Student: How does a small binder grip a mostly helical surface where methionines and valines lie among polar and acidic groups? It has to cover the greasy parts without stranding the polar ones away from water. The target is cyanobacterial ClpS, the ATP-dependent Clp protease adapter protein.

Target sequence: MSVETLEKRSTNRKLAPRYRVLLHNDDYNSMEYVVQVLMQTVPSITQPQAVSIMMEAHTNGMALVITCAQEHAEFYCETLKNHGLTSTIEPEE

Starting minibinder, 63 residues: SRAEKVARVEELLELTKDSKDGKMAASLFRWLMKETKGNVQKEALDILIDFLEKLDARLRAMQ

Structure prediction before any mutation:
């Protein structure tokens, strides 16, 4: 018997909801400061990844930082804002 | 090589020096050269090169 059969269709993604943490472009902070804050805030982000995220936010207005559980997403978003960056969260779905 | 990537960044920074993004990228380049080494530095330089090539292309298209 498959997990899909047991769960019913209405519950097919009942795991903890995930949230996207987004970084928005700003013109106040240096690129190197943004890279440093990203790495300090989200330990799993490497320096090349932080550079890529910062560049994407600069070019496209917004970039995905990480997708994670709501409590972590709220913490990351608040921490980025406390360092002077512009960040929001949104549900993955 | 690292030396080739550095030379390319320097060339692109000269081409984009009159733009705000070019000036910001110059500051980031100086920071990267000071604070990173090895493969991490090369990867970051590749990302910077890509950004600067796109910036240069956009600036040329505006002329």

Tutor: The binder presents its second and third helices to that surface. All the structures and binding effects we discuss are computed predictions, not laboratory measurements. Each variant is compared with the incumbent, the best design so far.

Student: What does K20E+L28I+F51A do?

Tutor: It is predicted to be strongly deleterious. In the starting binder, Lys20 forms a salt bridge with target Asp27, Leu28 rests against target Met31 and Glu32, and Phe51 covers target Met55 and His58. The variant has no reliable pose, and the three effects cannot be separated.

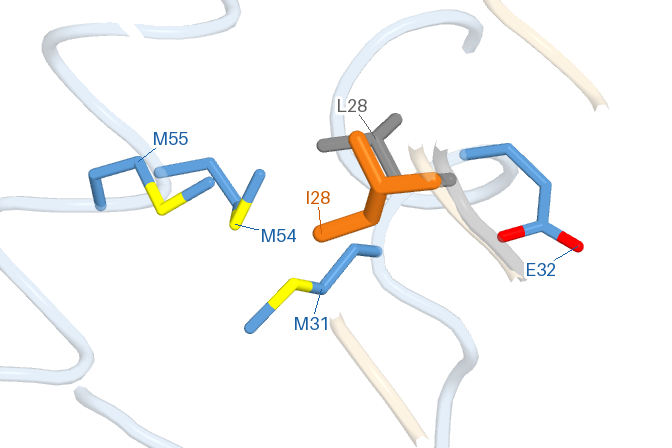
L28I is overlaid on the earlier pose, with the old side chain gray, the new one orange, and target Met31, Glu32, Met54 and Met55 blue. Dashes in these pictures mark polar contacts in a single prediction; the discussion ignores those that don't recur across predictions.

Student: And M24L+S27N+F51L?

Tutor: This is expected to reduce affinity sharply. Besides Phe51, it replaces binder Met24, which touches target Met31 and His58, and binder Ser27, which hydrogen-bonds to target Glu32. The new contacts are too uncertain to read.

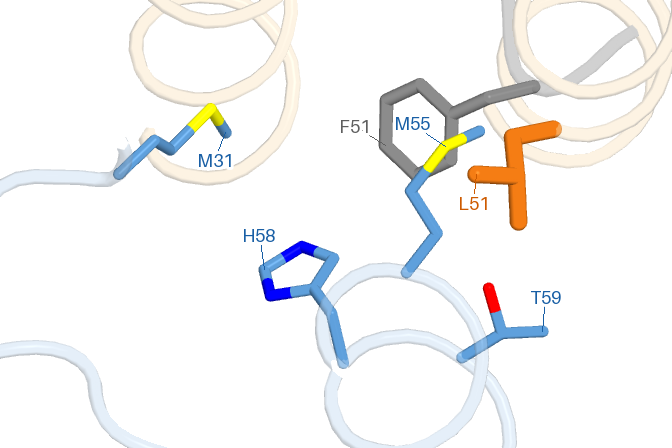
F51L is shown with target Met31, Met55, His58 and Thr59.

Student: What about F51I alone?

Tutor: It is predicted to be severely deleterious, leaving no dependable binding mode. A short, branched isoleucine probably cannot cover target Met55 and His58 as the flat ring does.

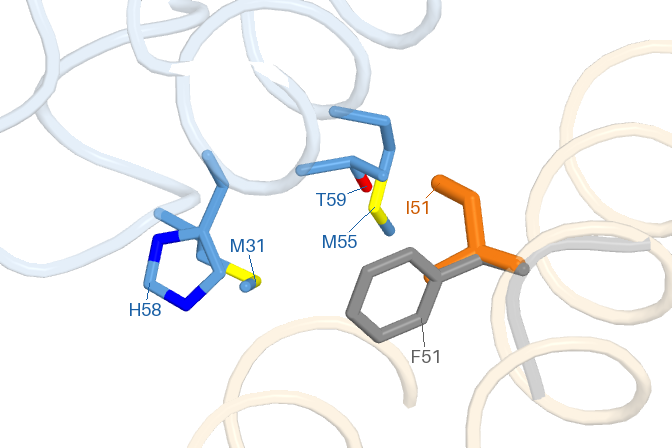
F51I is overlaid on the earlier pose near target Met55 and His58.

Student: What happens with L48F?

Tutor: It is expected to enhance affinity greatly, and becomes the incumbent. On binder helix 3, Leu48 only grazes target Met55, whereas phenylalanine lies against both Val51 and Met55, plausibly filling spare hydrophobic space. Other contacts rearrange: binder Met24 trades target Met31 for Met55, and the Lys20 salt bridge and Ser27 hydrogen bond disappear.

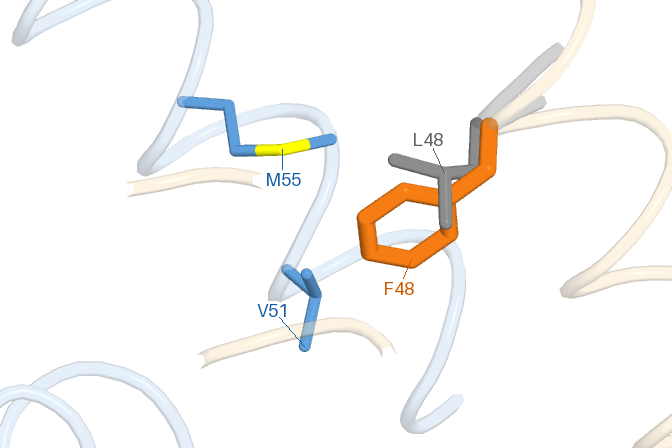
L48F is shown by target Val51 and Met55, with the old binder overlaid on the new pose.

Student: How does F51K fare on that background?

Tutor: The prediction is strongly deleterious. Binder Phe51 now meets target Met55 and Glu56. Lysine could in principle pair with that glutamate, but no credible complex emerges, suggesting that charge cannot replace the ring's packing.

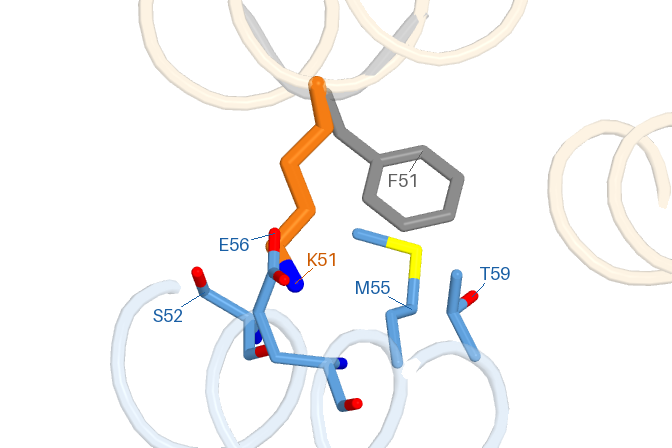
F51K is overlaid on the earlier pose near target Met55 and Glu56.

Student: And E43W+F48Y+F51I?

Tutor: Together they are expected to reduce affinity greatly. They alter both aromatic contacts with target Met55 and remove binder Glu43, which hydrogen-bonds to target Thr46 and Gln49. The resulting pose is uncertain. F51I may explain the loss by itself, so we learn little about its companions.

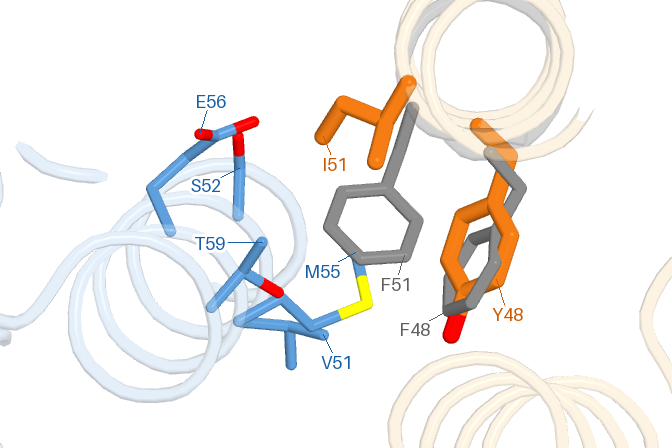
F51I and F48Y are overlaid on the earlier pose near target Val51, Met55 and Glu56.

Student: What about L28I+W31Y+E43L?

Tutor: That is predicted to be highly deleterious. In the incumbent, Leu28 nestles among target Met31, Val51, Met54 and Met55, while Trp31 touches target Val35 and hydrogen-bonds to Glu32. Leucine also lacks the polar tip of binder Glu43. With no trustworthy pose, any of these changes could be responsible.

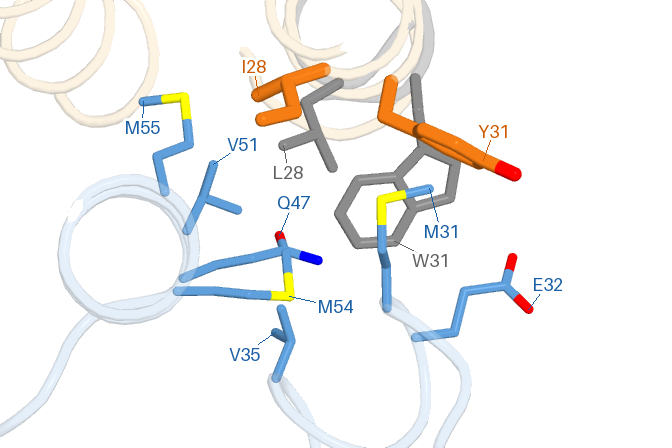
L28I and W31Y are overlaid on the earlier pose near target Met31, Glu32 and Val35.

Student: What does E35Y do?

Tutor: It is expected to reduce affinity substantially. Binder Glu35, on helix 2, just brushes target Gln47. Tyrosine finds no lasting partner, although binder Phe51 gains contact with target Thr59. These contacts do not explain so large a loss.

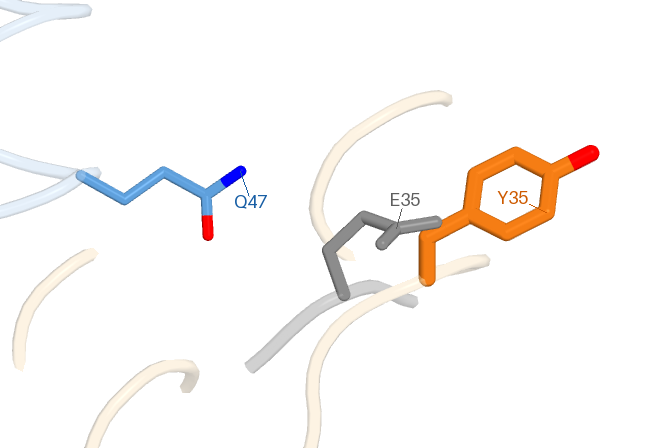
E35Y is shown with target Gln47.

Student: And F51N?

Tutor: A strongly deleterious effect is predicted. The ring against target Met55 and Glu56 gives way to a small amide, and the binder has no clear placement, presumably for want of nonpolar surface.

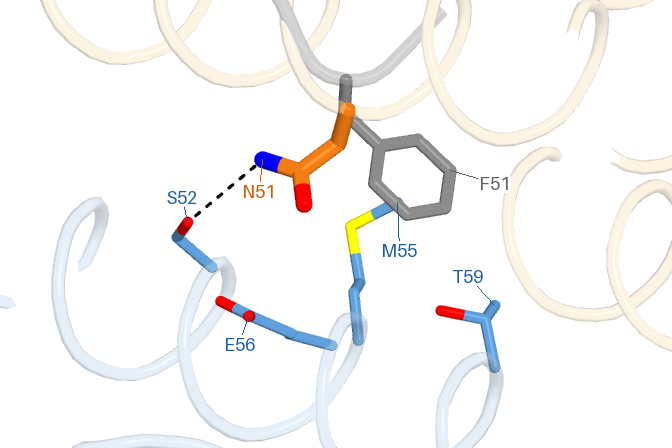
F51N is shown with target Ser52, Met55, Glu56 and Thr59.

Student: How about T36N?

Tutor: It is predicted to be beneficial, and joins L48F in the incumbent. At the end of binder helix 2, Thr36 hardly reaches target Gln47, but asparagine hydrogen-bonds to it, as amides readily do with each other. The pose also shifts, returning binder Met24 to target Met31 and binder Ser27 to target Glu32, so the new bond may be only part of the reason.

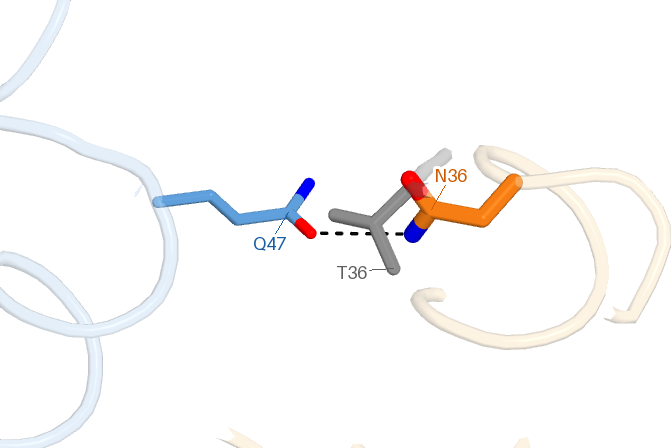
T36N is shown by target Gln47, with the old binder overlaid on the new pose.

Student: What comes of I47T?

Tutor: It is expected to reduce affinity. Binder Ile47 spans target Pro48, Val51 and Ser52, while threonine keeps only Ser52. The smaller, more polar side chain apparently leaves a hydrophobic patch uncovered.

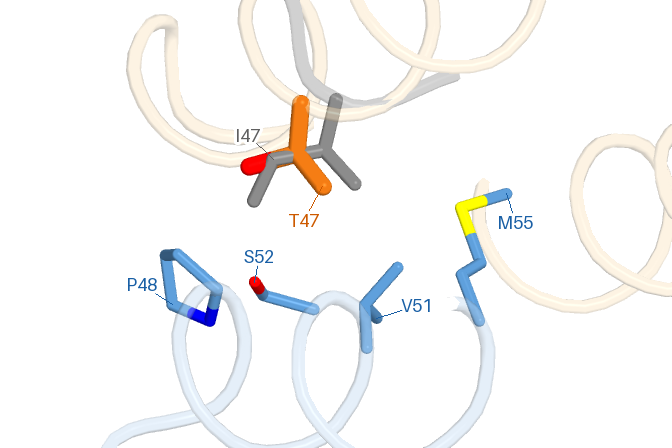
I47T is shown with target Pro48, Val51, Ser52 and Met55.

Student: And M24R?

Tutor: It is predicted to be neutral, so the incumbent stays. Arginine keeps methionine's contact with target Met31, loses His58, and adds a salt bridge to Asp27 and hydrogen bonds to the target backbone at Asp26 and Asn29. The cost of stripping water from those groups may cancel the gain.

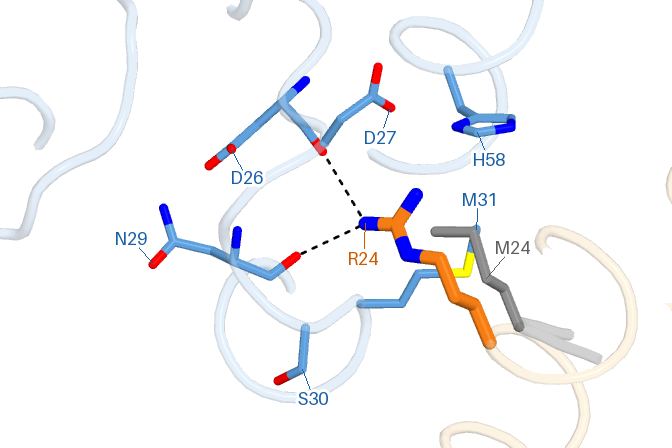
M24R is shown with target Asp26, Asp27, Asn29, Met31 and His58.

Student: What about L32I+I47M+F51I?

Tutor: This variant is expected to reduce affinity steeply. Binder Leu32 normally touches target Gln47, Ile47 covers the patch around target Pro48, and Phe51 meets target Met55 and His58. No convincing pose remains, and F51I again obscures the other mutations.

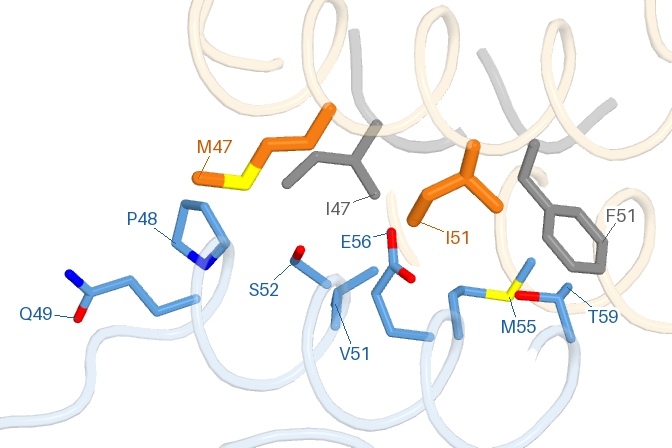
I47M and F51I are shown with target Pro48, Val51, Ser52 and Met55.

Student: And S27Y+W31K+I47S?

Tutor: It is predicted to be very deleterious. The binder gives up the serine bonded to target Glu32, the tryptophan lying on Glu32 and Gln36, and the isoleucine over Pro48, and its placement becomes unreliable. A penalty for I47S would fit I47T, but it is not isolated here.

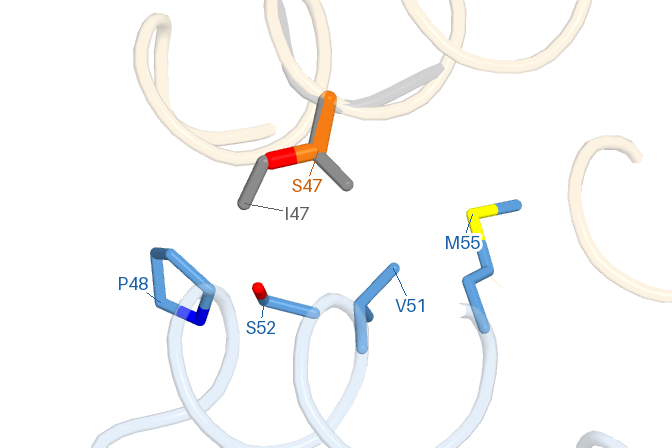
I47S is overlaid on the earlier pose near target Pro48, Val51 and Ser52.

Student: How does Q41Y+E43I+F51V fare?

Tutor: It is expected to reduce affinity greatly. Binder Gln41, in the loop, and Glu43 both touch target Pro48, but their replacements cannot be placed with confidence. Losing the binder's Phe51 ring is a likely contributor.

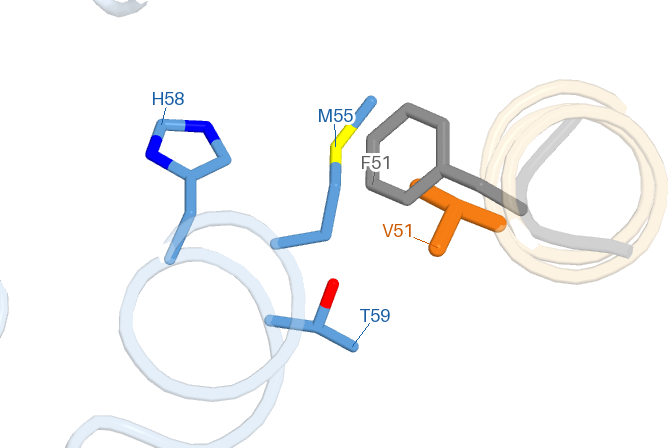
F51V is shown with target Met55, His58 and Thr59.

Student: What about M24K+S27N+A44V?

Tutor: This combination is expected to enhance affinity, and all three mutations enter the incumbent. Binder Lys24 keeps target Met31 but loses His58, and Asn27 only skims target Glu32, where serine makes a hydrogen bond. Binder Val44, like alanine, touches target Pro48, while Phe48 loses target Val51. Valine may fit the proline more snugly, but the contacts do not explain the gain, and no single mutation can be credited.

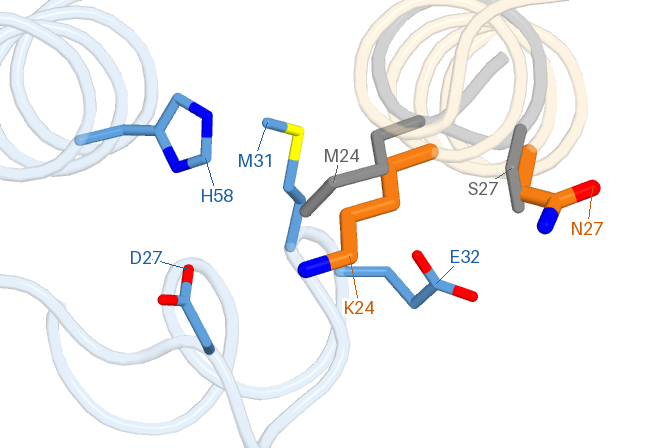
M24K and S27N are shown with target Asp27, Met31, Glu32 and His58.

Student: And W31F?

Tutor: The change is predicted to be neutral, so the binder keeps Trp31. Both rings lie against target Glu32 and Gln36, suggesting that the smaller one suffices.

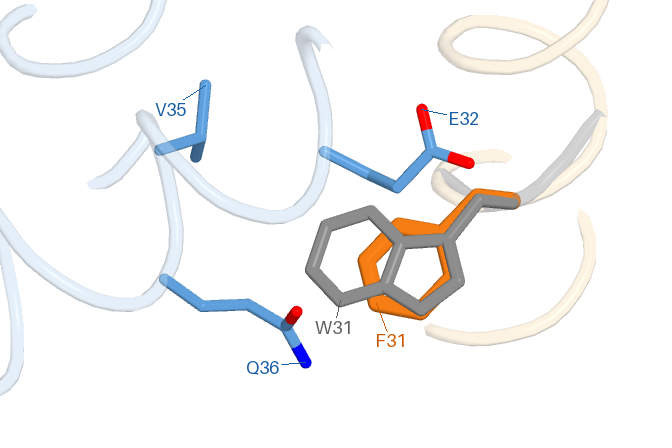
W31F is shown with target Glu32, Val35 and Gln36.

Student: Which design comes out best overall?

Tutor: The one carrying M24K+S27N+T36N+A44V+L48F. It has a confidently modelled interface and is predicted to bind far better than the start.

Final sequence: SRAEKVARVEELLELTKDSKDGKKAANLFRWLMKENKGNVQKEVLDIFIDFLEKLDARLRAMQ

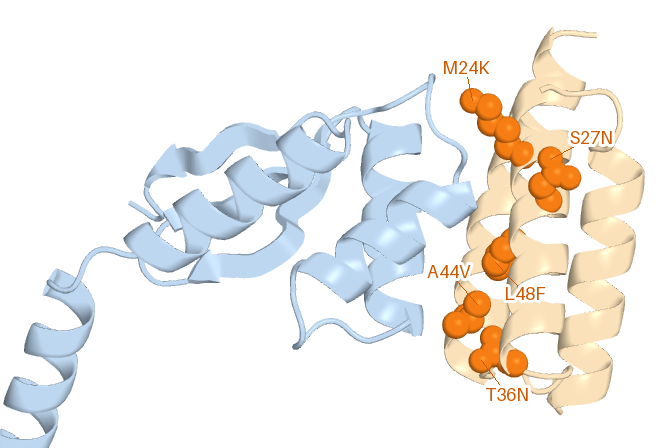
The final complex shows the target in pale blue and the binder in pale orange, with side chains that differ from the start as orange spheres.

Student: So what does this target want from a binder?

Tutor: The predictions favor a hydrophobic face on binder helix 3: Phe48 and Phe51 against target Met55, with Ile47 and Val44 over target Pro48. On helix 2, the favored design has Leu28 against target Met31 and an aromatic ring, tryptophan or phenylalanine, at position 31. Hydrogen bonds flank this core, from binder Asp21 to target His58 and from binder Asn36 to target Gln47. Binder position 24 accepts long, flexible side chains, though a salt bridge from there to target Asp27 brings no predicted advantage.

Above all, the predictions favor keeping the binder's Phe51, since every variant that replaces it fares far worse. They also argue against a small polar residue at binder position 47 and against tyrosine at position 35.